User: The target is a phage baseplate protein from Buttiauxella: MKGMNAQTGRPLSGDAHLNQSIINILTTPVGTRVLRRDYGSNLFNLIDSPLDGILVSNIRKETAIAINRWEPRLKIQRVYVLAAGNGFIEVGIEGVNLESSTFFRSGRVRLG

The starting design is a 73-residue minibinder: RRLKVKAKKKDGKVTAYLYDEDGNEYKLDFIGDQKYKGKDYDVFFFEAPDEGLFVIYVEFEEDSEEVEMYVDL

This is the structural model for those sequences.
């Protein structure tokens, strides 16, 4: 698994590449990428909703749907809502990096 | 704990059920497929009361329309 750090130009490898991909998917609203309009997540539709158990469940589901669709190198095990409030959502993901067969844990991914 | 999952393909539709230790049946919610290194997975949610959401990956054998497997939750 290889990629490129956008800031330094150096190769990304392993879990760093996977983490960057997850961030890109979750922080790109569906319909906004010019050459791939279905890329991204619907999490932005949830940002201004009242915080309750239904919102938390929907955040977890939309996160899993987006990652499953666009990141096949990750077998998702759990999705965590780390924080949510007025105007923001923070999520984390755990699973298995299928290329290395090792446990993977994302960083905190903030939207809003 | 290890729980049984049964899945079935029919007319291009995939359905799956999870069975608890008492034999209660729970229909799983399908969220999509995933393809990795030539293997196809059908991916489901199980939202457990008080335990949150689990993601379950189902792989059918080639030309098989049914699978029985176990998951740890």
């Amino acid at each position: 698994m290889k990629g490129m750090n956008a800031q330094t130009g150096r190769p990304l490898s392993g879990d760093a590449h996977l983490n960057q991909s997850i961030i890109n998917i979750l922080t790109t609203p569906v319909g906004t990428r010019v050459l791939r309009r279905d890329y991204g997540s619907n999490l932005f539709n949830l940002i201004d909703s009242p915080l309750d158990g239904i919102l938390v469940s929907n955040i977890r589901k939309e996160t899993a749907i987006a990652i499953n669709r666009w990141e096949p190198r990750l077998k998702i095990q759990r999705v965590y809502v780390l924080a949510a409030g007025n105007g923001f959502i923070e999520v984390g993901i755990e699973g298995v990096n299928l290329e290395s067969s090792t446990f993977f844990r994302s960083g905190r991914v903030r939207l809003g | 704990r290890r729980l049984k999952v049964k899945a079935k393909k029919k007319d291009g539709k995939v359905t799956a059920y999870l069975y608890d230790e008492d034999g209660n049946e729970y229909k799983l919610d399908f969220i999509g497929d995933q393809k990795y290194k030539g293997k196809d997975y059908d991916v489901f949610f199980f939202e457990a009361p008080d335990e949150g959401l689990f993601v379950i990956y189902v792989e059918f054998e080639e030309d098989s329309e049914e699978v029985e497997m176990y998951v740890d939750l």

Where does it sit?

Advisor: It covers a target helix, including Ser57, Arg60, Lys61 and Ala64, and the neighbouring target strand from Leu74 to Tyr80. The binder meets this surface with its fourth, fifth and sixth strands. All structures and effects on binding here are computed, not measured.

User: What does E47T do to the binder?

Advisor: Predicted binding is weaker. Binder Glu47 hydrogen-bonds to target Ser57 and forms a salt bridge with Arg60, whereas the mutant has no reliable placement. Threonine, short and neutral, probably cannot replace those links. The starting design remains the baseline, meaning the best design so far.

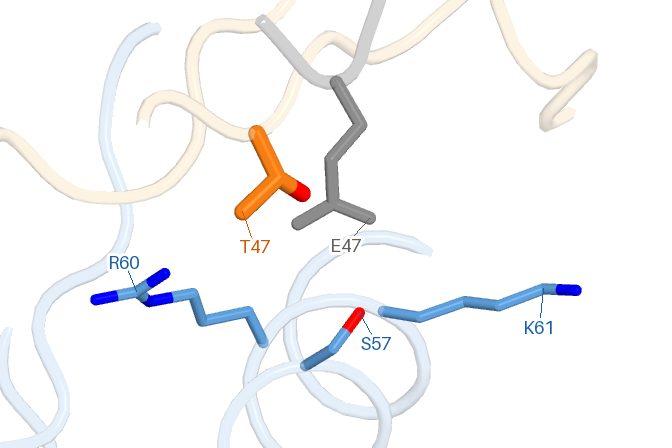
E47T with target Ser57, Arg60 and Lys61, showing the old side chain in gray, the new in orange and target residues in blue. Only one of the repeated predictions is pictured each time, with dashes for its possible hydrogen bonds; only those that persist from model to model count as bonds in the text.

User: And D29E?

Advisor: This mutant ranks better and becomes the baseline. Asp29, on the binder's fourth strand, only grazes target Lys61, while glutamate makes a salt bridge, presumably thanks to its extra methylene. Elsewhere, hydrogen bonds appear to target Arg60, Asn68 and Leu98, and some packing against Ile65, Asn68 and Pro72 is lost.

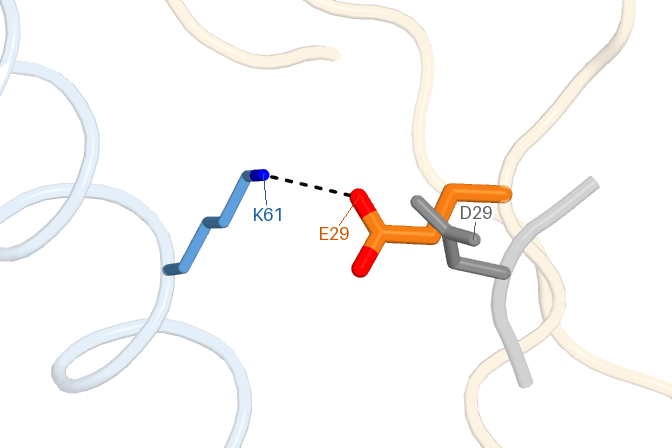
D29E beside target Lys61.

User: What about V55I?

Advisor: It ranks far worse. Val55, on the binder's sixth strand, rests against target Ile76 and pairs backbone to backbone with Gln77. Isoleucine yields no convincing complex, suggesting that even one more carbon is hard to accommodate.

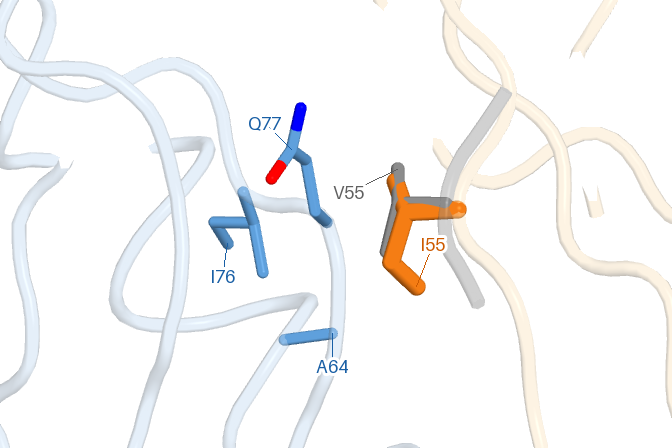
V55I with target Ala64, Ile76 and Gln77.

User: And V55N, at the same position?

Advisor: Predicted binding is much weaker, and the binder's placement becomes uncertain. Asparagine is close to valine in size, but its polar amide is probably a poor partner for the hydrophobic target Ile76.

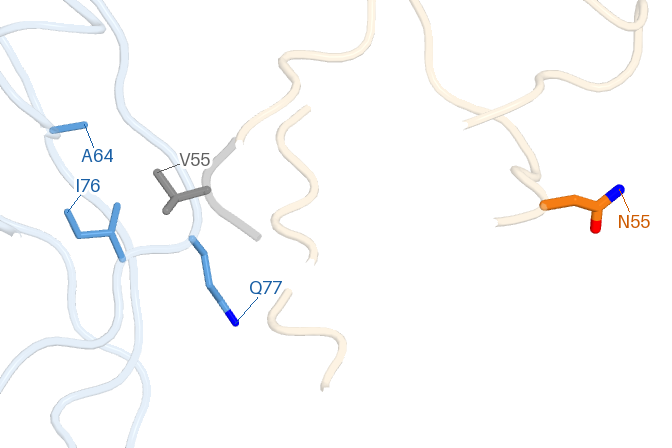
V55N laid onto the baseline's pose, with target Ala64, Ile76 and Gln77.

User: How does L53D fare?

Advisor: It is expected to reduce affinity sharply. Binder Leu53 lies against target Arg60 and Lys61 while its backbone bonds to Val79. With aspartate, no dependable binding mode emerges. Arginine and lysine have long hydrocarbon stems beneath their charges, which likely suit leucine better than a short acid.

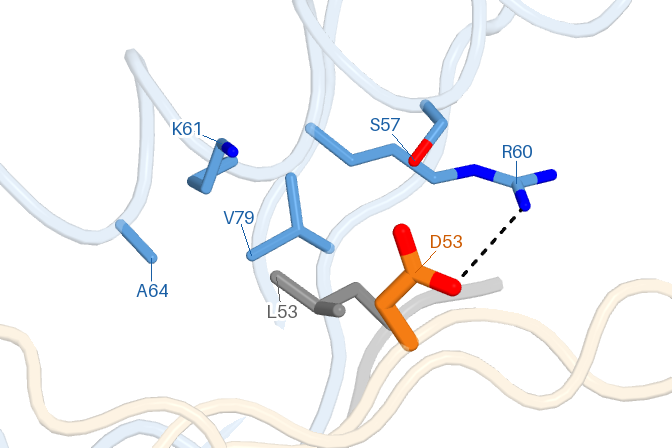
L53D with target Ser57, Arg60, Lys61, Ala64 and Val79.

User: What happens with E47L?

Advisor: The mutant is expected to be a much weaker binder, and its position on the target is unresolved. Leucine cannot reproduce glutamate's polar links to target Ser57 and Arg60. Together with the threonine result, this suggests the carboxylate matters.

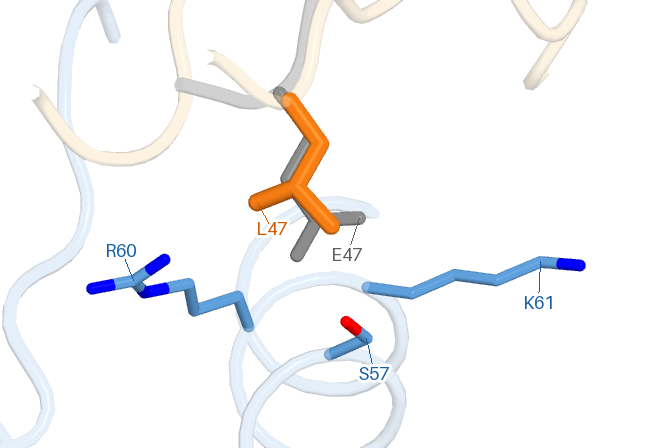
E47L with target Ser57, Arg60 and Lys61.

User: And F45D?

Advisor: This ranks far worse. Phe45, on the binder's fifth strand, covers Lys61, Ala64 and Ile65 of the target helix. The mutant cannot be placed with confidence, plausibly because a small charged group replaces a broad ring over a largely nonpolar patch.

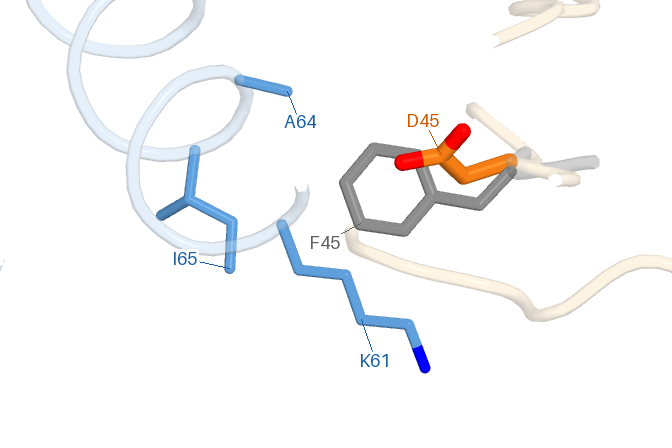
F45D laid onto the baseline's pose, with target Lys61, Ala64 and Ile65.

User: What does E29W do?

Advisor: Predicted binding is far weaker, with no clear bound arrangement. Tryptophan lacks the charge for binder Glu29's salt bridge to target Lys61, and its bulk may also interfere.

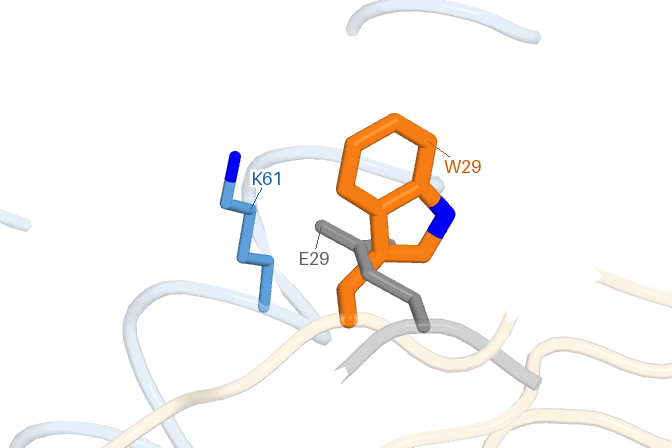
E29W beside target Lys61.

User: How about G52K?

Advisor: The replacement is expected to reduce affinity greatly. Binder Gly52 only brushes target Arg60, Val79 and Tyr80, yet lysine leaves the complex ill-defined. A long positive side chain might crowd this spot, repel Arg60 or disturb a backbone shape that glycine allows.

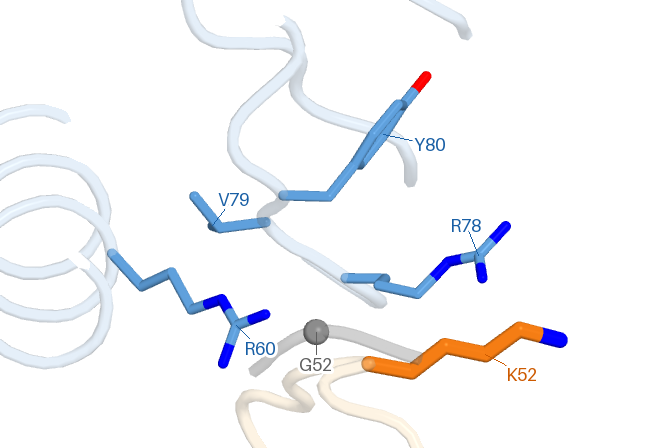
G52K laid onto the baseline's pose, with target Arg60, Arg78, Val79 and Tyr80.

User: And L53W?

Advisor: It ranks far worse. Leucine fits against target Arg60 and Lys61, but tryptophan gives no trustworthy fit. Its large ring may obstruct backbone pairing with target Val79, so size appears to matter here as well as hydrophobicity.

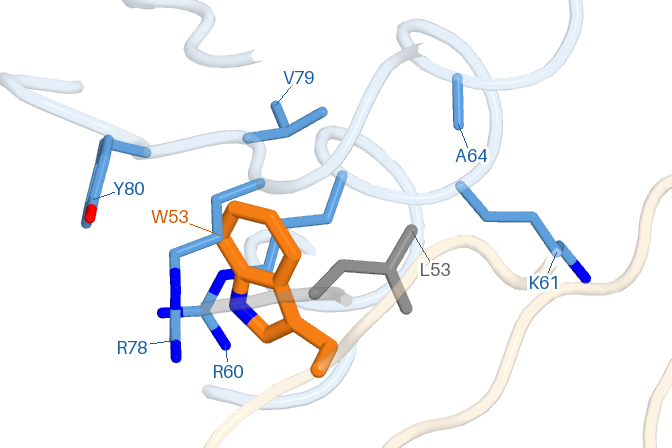
L53W with target Arg60, Lys61, Ala64 and Arg78 to Tyr80.

User: What comes of P49W?

Advisor: Predicted binding is about the same, so the baseline keeps proline. Pro49, in a binder loop, hydrogen-bonds through its backbone to target Arg60, which tryptophan merely skims. That bond seems dispensable.

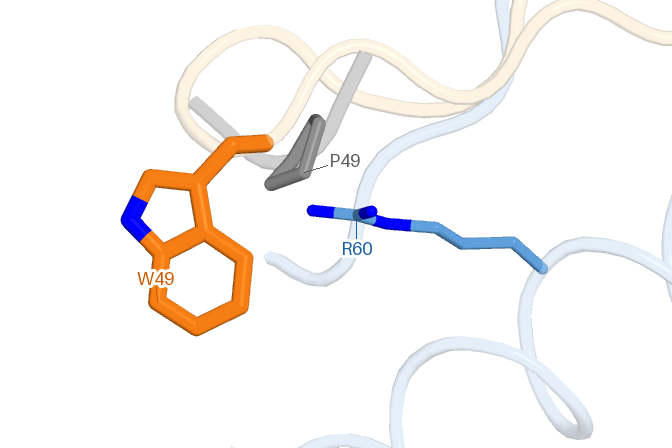
P49W beside target Arg60.

User: And V55F?

Advisor: This mutant is expected to be a far weaker binder. Valine's fit against target Ile76 gives way to an uncertain placement. The phenyl ring is probably too large to let the binder's backbone pair with target Gln77.

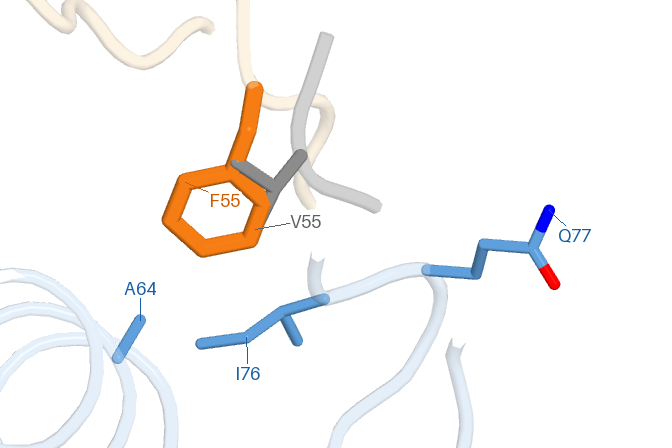
V55F with target Ala64, Ile76 and Gln77.

User: What about D33K?

Advisor: Predicted binding is stronger, and the replacement joins D29E in the baseline. Neither the outgoing aspartate nor the lysine, on the binder's fourth strand, keeps a lasting contact with the target. Binder Val55 gains packing against target Gln77, but the contacts offer no direct explanation.

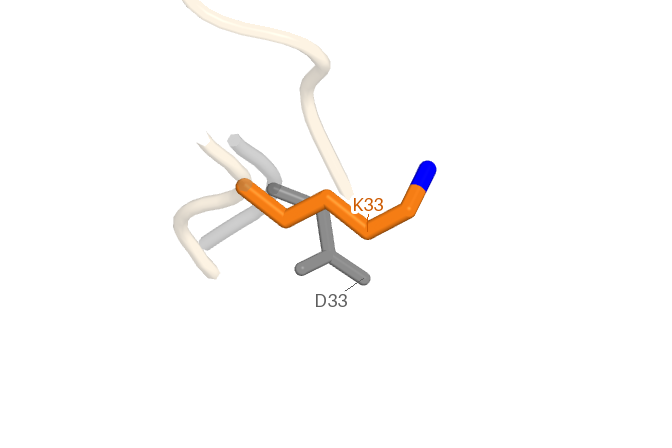
D33K, with no target residue near enough to draw.

User: How does Y36S fare?

Advisor: It ranks far worse. Binder Tyr36 leans on target Pro72, Lys75 and Leu98, while serine scarcely reaches Pro72 and Leu98. Binder Val55 also loses its packing with target Gln77. The ring apparently fills a space that serine cannot.

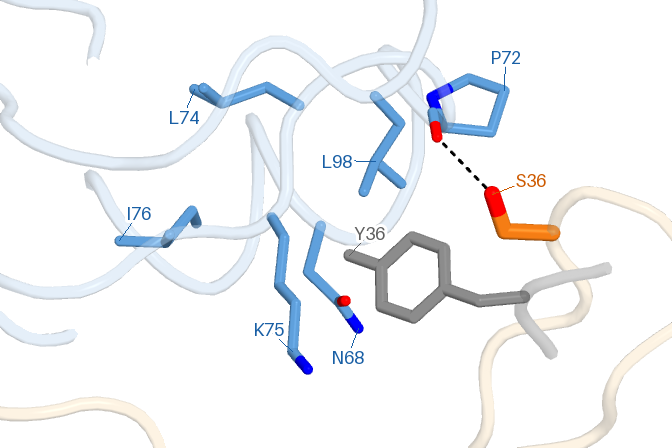
Y36S with target residues including Pro72, Lys75 and Leu98.

User: And V55Y?

Advisor: A large drop in affinity is expected. Valine nestles against target Ile76 and Gln77, whereas tyrosine produces no credible docked structure. As with isoleucine and phenylalanine, excess bulk beside the paired strands is the likely cause.

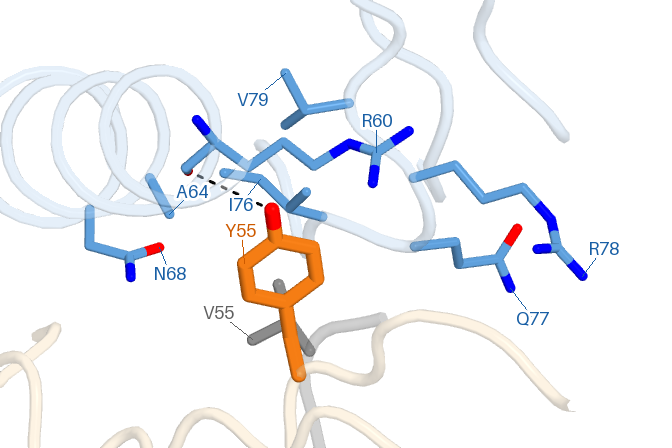
V55Y with target residues including Ala64, Ile76 and Gln77.

User: What does F54Y do?

Advisor: It is expected to enhance affinity and is carried into the baseline. Both rings lie against target Arg78, and binder Glu47 gains packing with target Lys61. Tyrosine's hydroxyl may suit the polar surroundings, though it shows no new hydrogen bond to the target.

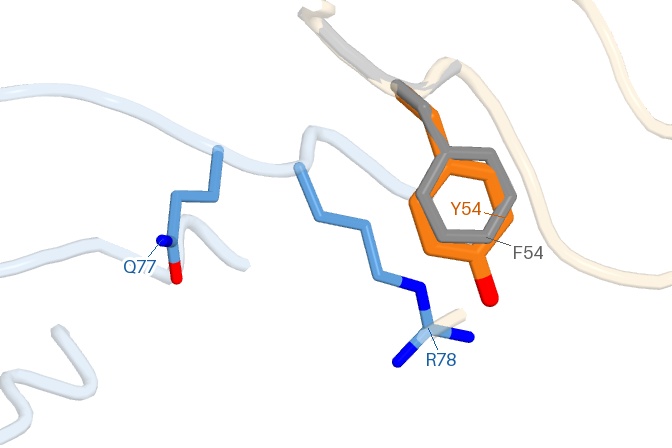
F54Y with target Gln77 and Arg78.

User: And F30Y?

Advisor: The mutant ranks better and becomes the baseline. Neither ring at this position on the binder's fourth strand touches the target consistently, so the contacts leave the gain unexplained.

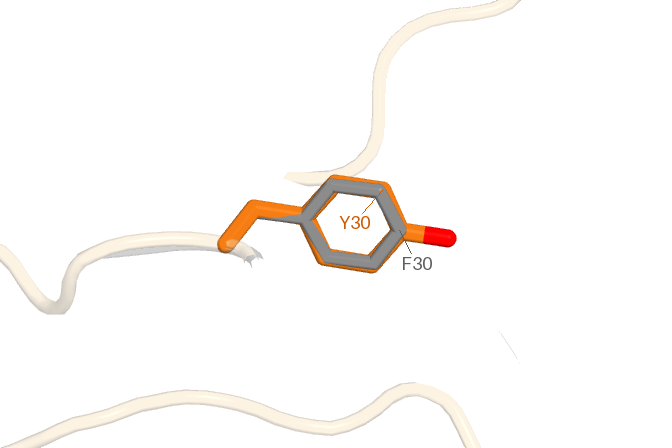
F30Y, with no target residue near enough to draw.

User: Which design is best overall?

Advisor: The one combining D29E, F30Y, D33K and F54Y, which ranks far better than the start and has a confidently predicted interface: RRLKVKAKKKDGKVTAYLYDEDGNEYKLEYIGKQKYKGKDYDVFFFEAPDEGLYVIYVEFEEDSEEVEMYVDL

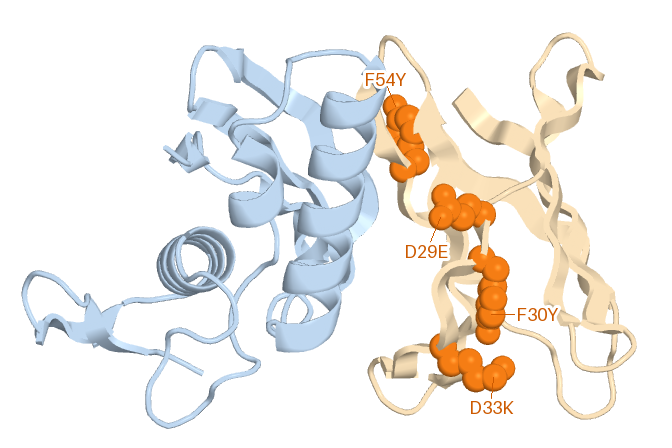
The final complex, with the target pale blue, the binder pale orange and side chains that differ from the start as orange spheres.

User: What does this target want from a binder?

Advisor: The predictions favor a binder strand that pairs with the target's backbone at Gln77 and Val79, carrying closely sized hydrophobic side chains: Leu53 and Val55. Between them, binder Tyr54 is preferred to phenylalanine against target Arg78. Other aromatic rings broaden the interface, with binder Phe45 on the target helix and binder Tyr36 on target Pro72, Lys75 and Leu98. Binder Tyr57 meets target Lys75 and Ile76, though no mutant tests it.

They also favor long acidic side chains facing the helix's positive charges: binder Glu29 for target Lys61, and binder Glu47 for target Ser57, Arg60 and Lys61. Binder Tyr30 and Lys33 improve the ranking without steady contact.

The changes to avoid in the binder, by these predictions, are larger or polar residues at 53 and 55, lysine in place of Gly52, neutral replacements for Glu29 or Glu47, and small polar side chains in place of the rings at 36 and 45.